What makes a better minibinder for ribosome hibernation promoting factor

The starting design is a 64-residue minibinder with two helices joined by a loop. It lies across both a helical region and a strand surface of its target, ribosome hibernation promoting factor, while its loop meets the tail of the target sequence.

Target: MKLNISGKNFTVTKALKDYAEKKLGKLERFFDSEVEAQVTLSVEKNRHIVEVTMPINGMLLRGETETYDMYSSIDAVVDKLEKQIEKYKTKTARNIKKKSFDYSGNGKKASNENEPRIVRIKKFALKPMDLEEAVMQMDLLGHDFFVFSNAETDEVNVVYKRRDGNYGLIEPELL

Starting design: GKSPYTTAELEAMQEQDLAMLSALQTMLEKAHNLSGEDRRIVRRAVRELKRRLTIADAMLIMNQ

Predicted structure:
Amino acid sequence: MKLNISGKNFTVTKALKDYAEKKLGKLERFFDSEVEAQVTLSVEKNRHIVEVTMPINGMLLRGETETYDMYSSIDAVVDKLEKQIEKYKTKTARNIKKKSFDYSGNGKKASNENEPRIVRIKKFALKPMDLEEAVMQMDLLGHDFFVFSNAETDEVNVVYKRRDGNYGLIEPELL
Amino acid sequence: GKSPYTTAELEAMQEQDLAMLSALQTMLEKAHNLSGEDRRIVRRAVRELKRRLTIADAMLIMNQ
Repeated sequence: MKLNISGKNFTVTKALKDYAEKKLGKLERFFDSEVEAQVTLSVEKNRHIVEVTMPINGMLLRGETETYDMYSSIDAVVDKLEKQIEKYKTKTARNIKKKSFDYSGNGKKASNENEPRIVRIKKFALKPMDLEEAVMQMDLLGHDFFVFSNAETDEVNVVYKRRDGNYGLIEPELL
Repeated sequence: GKSPYTTAELEAMQEQDLAMLSALQTMLEKAHNLSGEDRRIVRRAVRELKRRLTIADAMLIMNQ
């Protein structure tokens, strides 16, 4: 997917660009060929606005969201576009060709990993901590939860204070 | 202004925060062992990371 990201009277930081590319790049899975998207970020007062326009088959698919921070607005516009793309594909499959289309078989994916073979050169390794250090850091900062990379599992965990004075650990099991 | 952090420091902090945010969002999407209370805590962590990223963005803009 080719993304053209710009700010309207607004400087787009590296973090915003990286986040928008990662989140909007997930939409590529809905299309068989490379698509382009124009992304405009702007702030008006406390409104953080994201507008995305994607030409598809001679039409322009467009989404616009605004929230109180740009990262949440990017998340929201992706959800909105996913729903619009699903409606577009369903309607097109029914009205124009239901049958002549297709692809991807839906069903069997050969390779997938839809990931572009991007090899992200940017390496940002989280500094690992064990749980005891994470608890100490949480207490020193006066926080009631703390996000850390667990040195024993190499996974991100969240430690938190329980009302009974003990600590809880959120440790995910991903499917 | 007088930011307590350089541009390089702010960008390094944001890179770590983005990695943690991605991991927490994946946890909310794919983990099967989270209770409703666990999910509430993780959503608080997501909001805090987004807030930190936004503040760092503002500082980066002021540094230029």

All structures and binding effects here are computed estimates, untested by experiment. Each design makes substitutions in the running best, initially the starting design, and is compared with it.

Design 1. Q: With Leu21 to Ala, is binding tightened or loosened? A: Loosened, by prediction. Leucine in the first helix rests against the target's Tyr19, whereas alanine keeps no steady contact, probably because it is too short.

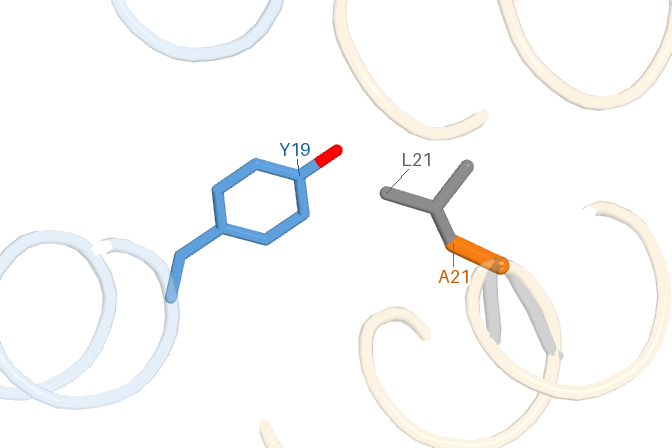
Leu21 to Ala beside Tyr19, with the old side chain gray, the new one orange and target residues blue. In every panel, a dashed line is a polar contact in that particular model; some don't hold up in repeat predictions, and the text doesn't count them.

Design 2. Q: Is a variant with Glu15 to Phe, Ala23 to Leu and Lys30 to His worth synthesizing for tighter binding? A: No, it is predicted to bind worse. Position 15 trades its salt bridge with the target's Lys14 for contact with Lys122 and Lys123. Position 23 shifts from the target's Val156 to Leu126, and position 30 stays peripheral. No single substitution can be blamed.

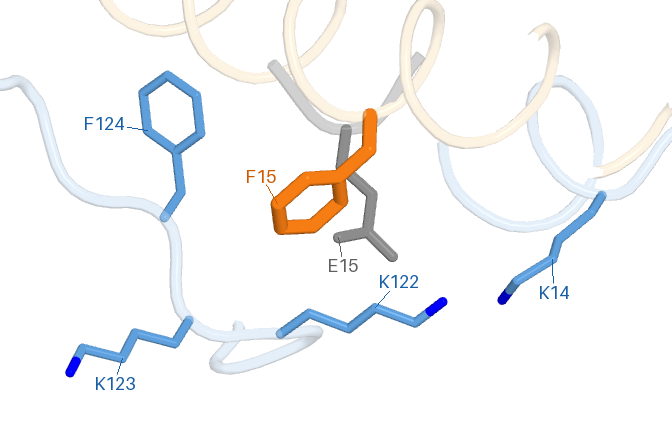
Glu15 to Phe, with the target's Lys14, Lys122, Lys123 and Phe124.

Design 3. Q: Are Leu18 to Trp, Lys30 to Tyr and Glu48 to Leu together harmful or helpful? A: Harmful, the prediction suggests. Position 18 keeps the target's Tyr19 but exchanges Ala15 for Asp18 and Lys22. Leu48 settles against the target's Phe145, Tyr30 stays peripheral, and the binder's Glu15 loses its salt bridge. The individual effects cannot be separated.

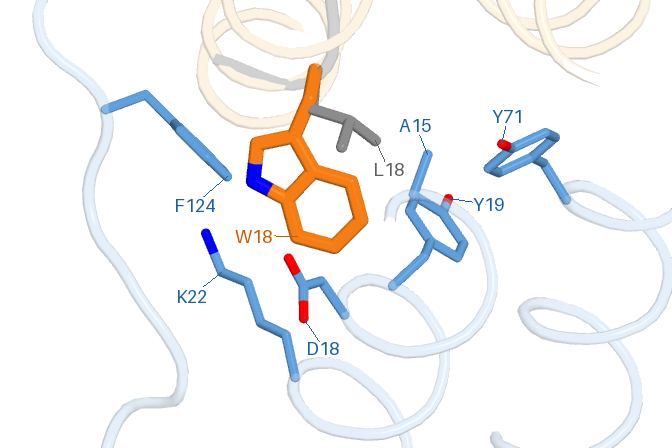
Leu18 to Trp, with target residues including Ala15, Asp18, Tyr19 and Lys22.

Design 4. Q: Does Leu21 to Phe give the target a stronger partner? A: No, a weaker one is predicted. The ring keeps the target's Tyr19 and adds Tyr71, but the binder's Gln25 loses hydrogen bonds to the target's Lys23 and Asp75. With alanine also faring worse, leucine's size seems to fit.

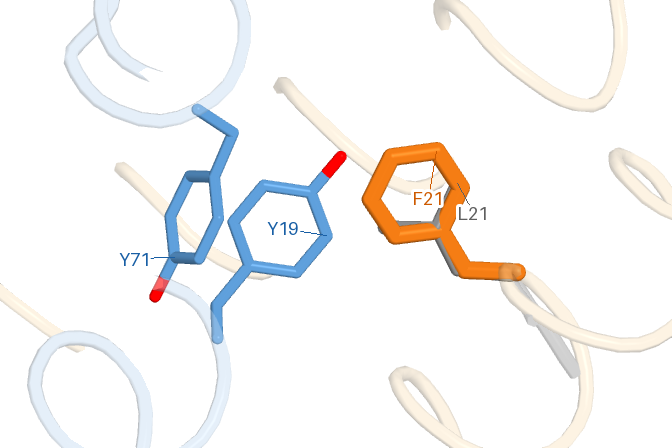
Leu21 to Phe, with the target's Tyr19 and Tyr71.

Design 5. Q: With Gln64 to Asn, would binding suffer? A: No, it is expected to hold steady. The shorter terminal residue loses its hydrogen bond to the target's Thr11, and the binder's Glu15 loses its salt bridge, suggesting neither is essential.

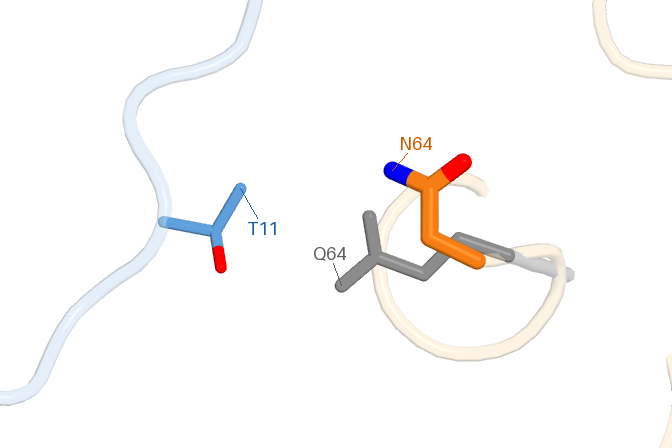
Gln64 to Asn, with the target's Thr11.

Design 6. Q: With Glu48 to Gln, would the binder hold on more firmly? A: Yes, more firmly as modelled. In the second helix, glutamate only grazes the target's Phe145, while glutamine lies against it, plausibly because a neutral amide suits an aromatic face better than a negative charge. First-helix contacts also shift, and Glu15's salt bridge goes. This design becomes the running best.

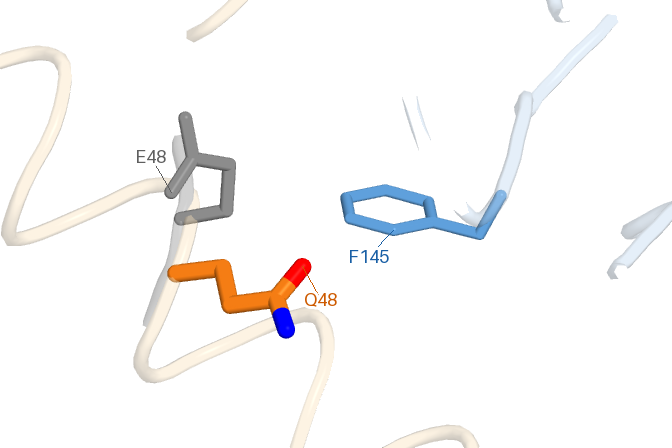
Glu48 to Gln, with the target's Phe145.

Design 7. Q: Does Gln25 to Trp tighten or loosen binding? A: Neither, by prediction. Tryptophan keeps a hydrogen bond to the target's Tyr19, loses those to Lys23 and Asp75, and leans on Asp75 instead. Packing may offset the missing bonds.

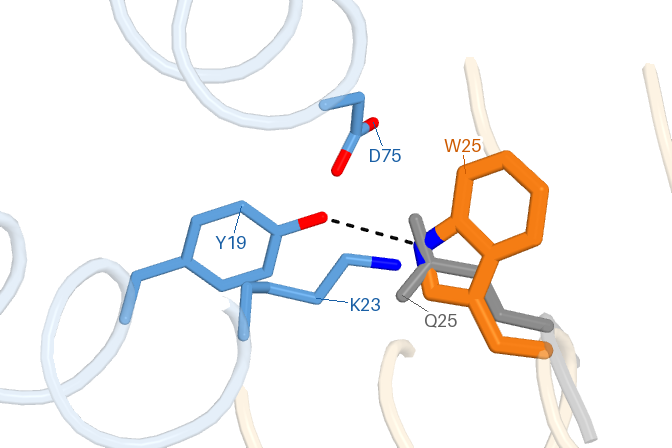
Gln25 to Trp, with the target's Tyr19, Lys23 and Asp75.

Design 8. Q: Is combining Gln14 to Tyr, Ala23 to Val and Glu29 to Lys worthwhile for tighter binding? A: No, predicted binding is far worse. Position 14 still meets the target's Ala15, position 23 moves closer to Val156, and position 29 loses a faint touch on Lys26. Three other first-helix contacts vanish, but the culprit is unclear.

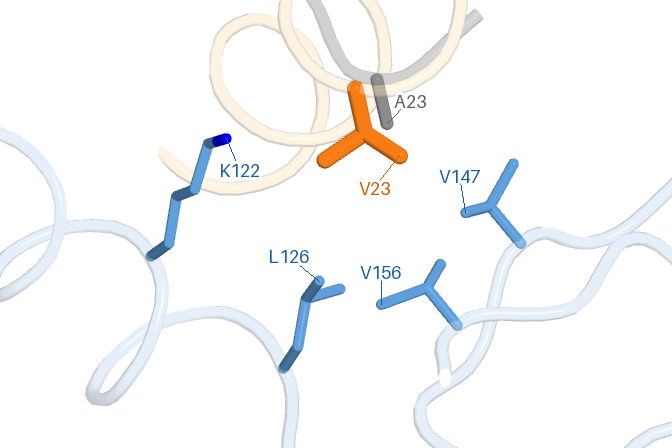
Ala23 to Val, with the target's Lys122, Leu126, Val147 and Val156.

Design 9. Q: Is Met20 to Gln harmful or helpful? A: Harmful, as computed. Methionine nestles against the target's Phe146 and Val147. Glutamine keeps Val147 and hydrogen-bonds to its backbone, but loses Phe146. The new bond probably cannot repay placing a polar group on this hydrophobic patch.

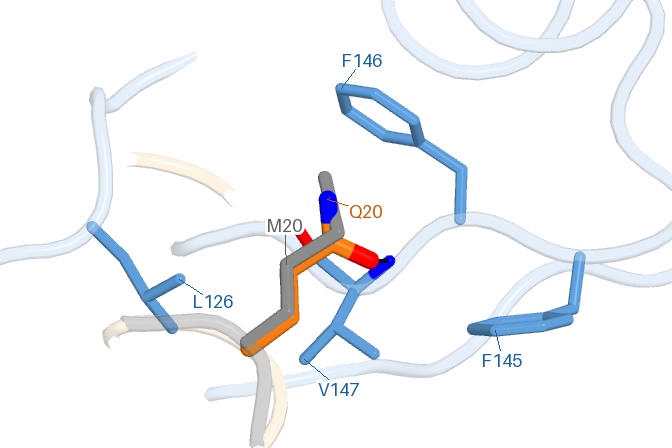
Met20 to Gln, with the target's Leu126, Phe145, Phe146 and Val147.

Design 10. Q: Does Glu29 to His make a stronger partner? A: No, an equivalent one is predicted. Glutamate only brushes the target's Lys26 and histidine makes no lasting contact, so little seems at stake.

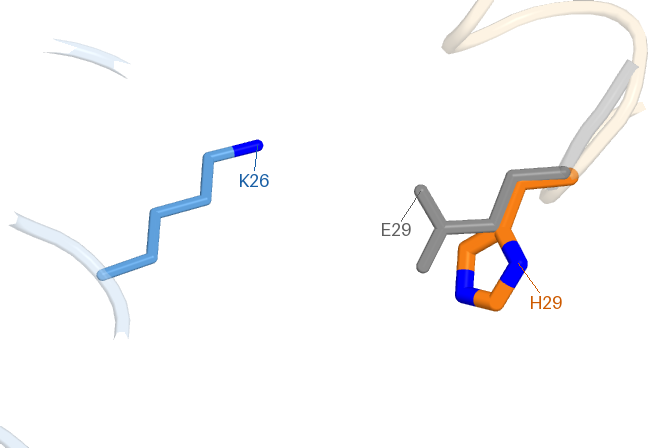
Glu29 to His, with the target's Lys26.

Design 11. Q: Would binding suffer from Leu24 to Gln? A: Yes, predicted binding suffers greatly. Leucine sits against the target's Val147, but the variant cannot be placed on the target with confidence, so its contacts are unknown. A polar amide likely disrupts a hydrophobic anchor.

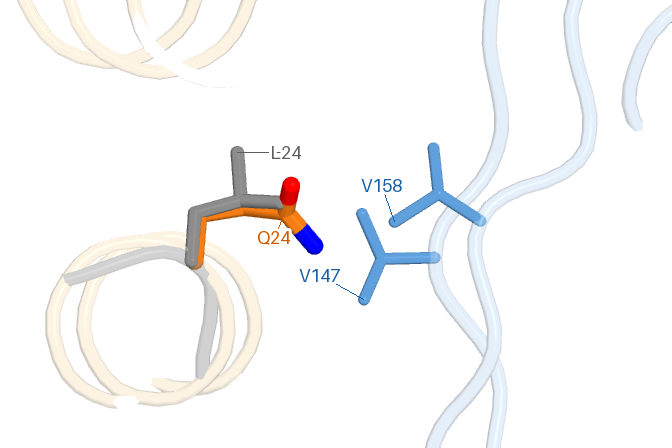
Leu24 to Gln, laid onto the earlier design's pose, with the target's Val147 and Val158.

Design 12. Q: Would Thr26 to Lys give a firmer hold? A: No, a less firm one is expected. Lysine reaches the target's Leu174, which threonine only skims, but the binder's Ala31 loses the target's Pro172. The longer, charged side chain may unsettle the nearby loop.

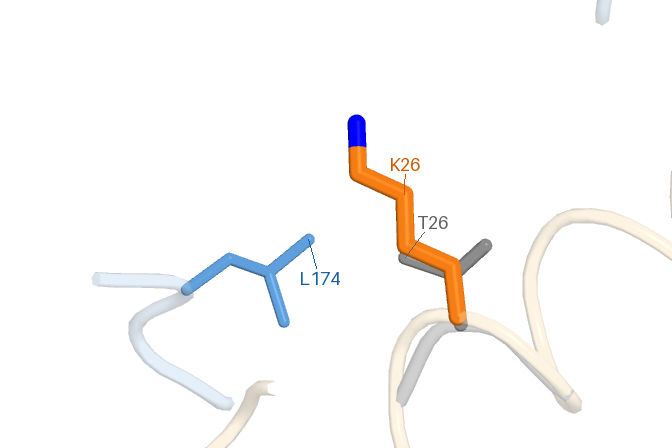
Thr26 to Lys, with the target's Leu174.

Design 13. Q: With Ala19 to Trp, is binding tightened or loosened? A: Seemingly neither, in the model. Position 19 keeps the target's Leu126 and swaps Phe124 and Ala125 for Val147, Phe148 and Val156, while the binder's Leu18 loses Phe124. Gains and losses may cancel.

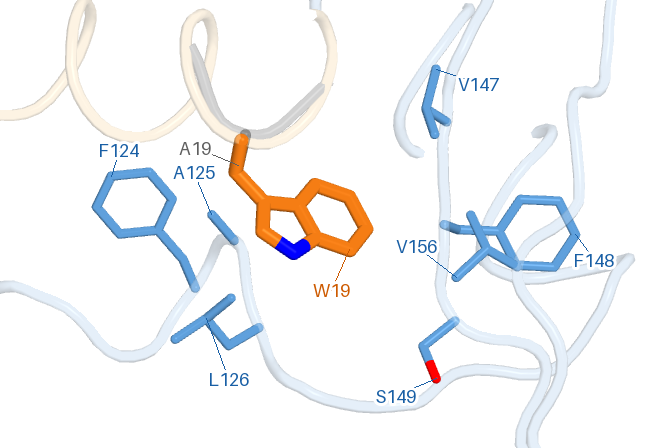
Ala19 to Trp, with target residues including Phe124, Leu126, Val147, Phe148 and Val156.

Design 14. Q: Is Ala31 to Met worth making for tighter binding? A: No, it is expected to bind worse. This loop position keeps the target's Pro172 and adds Leu174, but the binder's His32 and Asn33 lose hydrogen bonds to the backbone of the target's Glu173 and Glu171, respectively. The extra bulk probably displaces the loop.

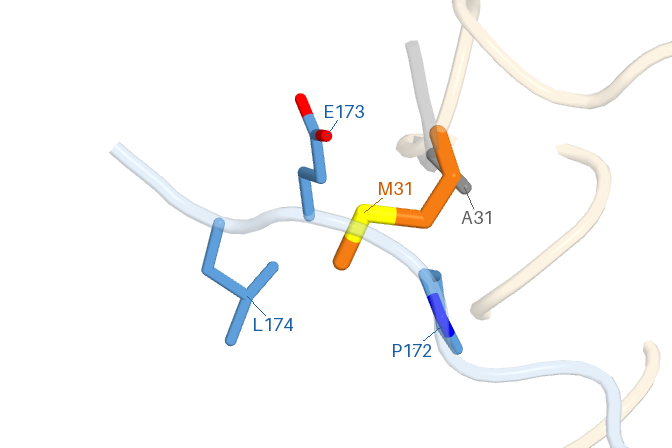
Ala31 to Met, with the target's Pro172, Glu173 and Leu174.

Design 15. Q: Are Asp17 to Leu, Lys30 to Tyr and Met62 to Ala together harmful or helpful? A: Helpful, by prediction. Positions 17 and 62 have no steady target contact before or after. Position 30 gives up a backbone hydrogen bond with the target's Leu175 and only skims the tail, while the binder's Thr26 gains Leu174. These contacts do not explain the improvement or single out a substitution. All three join Gln48 in the running best.

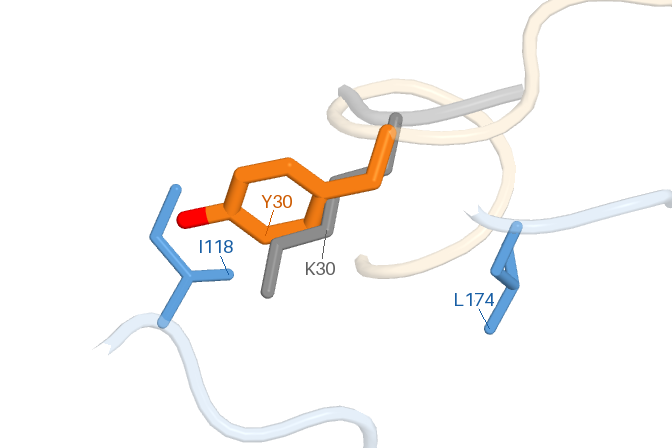
Lys30 to Tyr, with the target's Ile118 and Leu174.

Design 16. Q: Does Leu53 to Ile give the target a stronger partner? A: No, a far weaker one is predicted. Both residues touch the target's Tyr71, but the binder's Glu11, Asp57 and Leu60 lose contact with the target's Lys14, Leu16 and Thr13, respectively. Isoleucine branches closer to the backbone, which may shift the second helix.

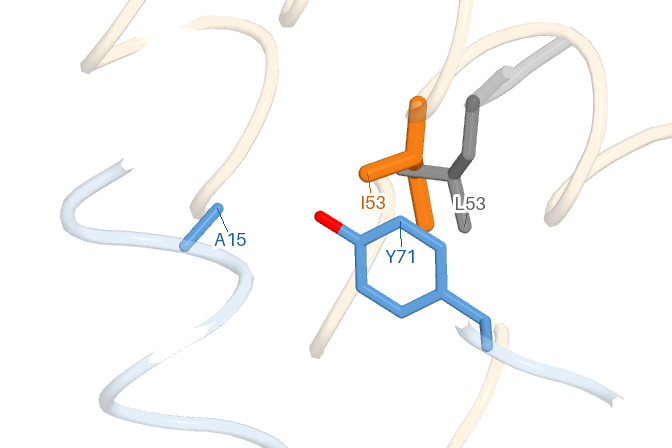
Leu53 to Ile, with the target's Ala15 and Tyr71.

The overall best is design 15, carrying Asp17 to Leu, Lys30 to Tyr, Glu48 to Gln and Met62 to Ala. Its interface is confidently modelled, and its predicted binding is far better than that of the starting design.

Final design: GKSPYTTAELEAMQEQLLAMLSALQTMLEYAHNLSGEDRRIVRRAVRQLKRRLTIADAMLIANQ

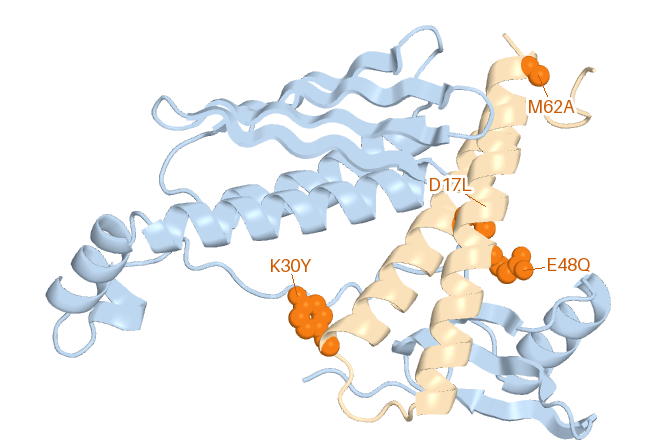
The final complex, with the target pale blue, the binder pale orange and side chains that differ from the start as orange spheres.

What does this target want from a binder? On its strand surface, the predictions favor hydrophobic Met20 and Leu24 against the target's Val147, and neutral glutamine over glutamate at binder position 48, beside the target's Phe145. On its helical region, they favor leucine at binder positions 21 and 53, against the target's Tyr19 and Tyr71. At its tail, they favor a small Ala31, with the binder's His32 and Asn33 hydrogen-bonded to the target backbone. Binder positions 19, 25, 29 and 64 tolerate the single substitutions tried.

The predictions argue against glutamine at binder positions 20 and 24, alanine or phenylalanine at 21, lysine at 26, methionine at 31 and isoleucine at 53. A larger side chain that touches more of the target is not necessarily better, since its neighbors may lose their own contacts.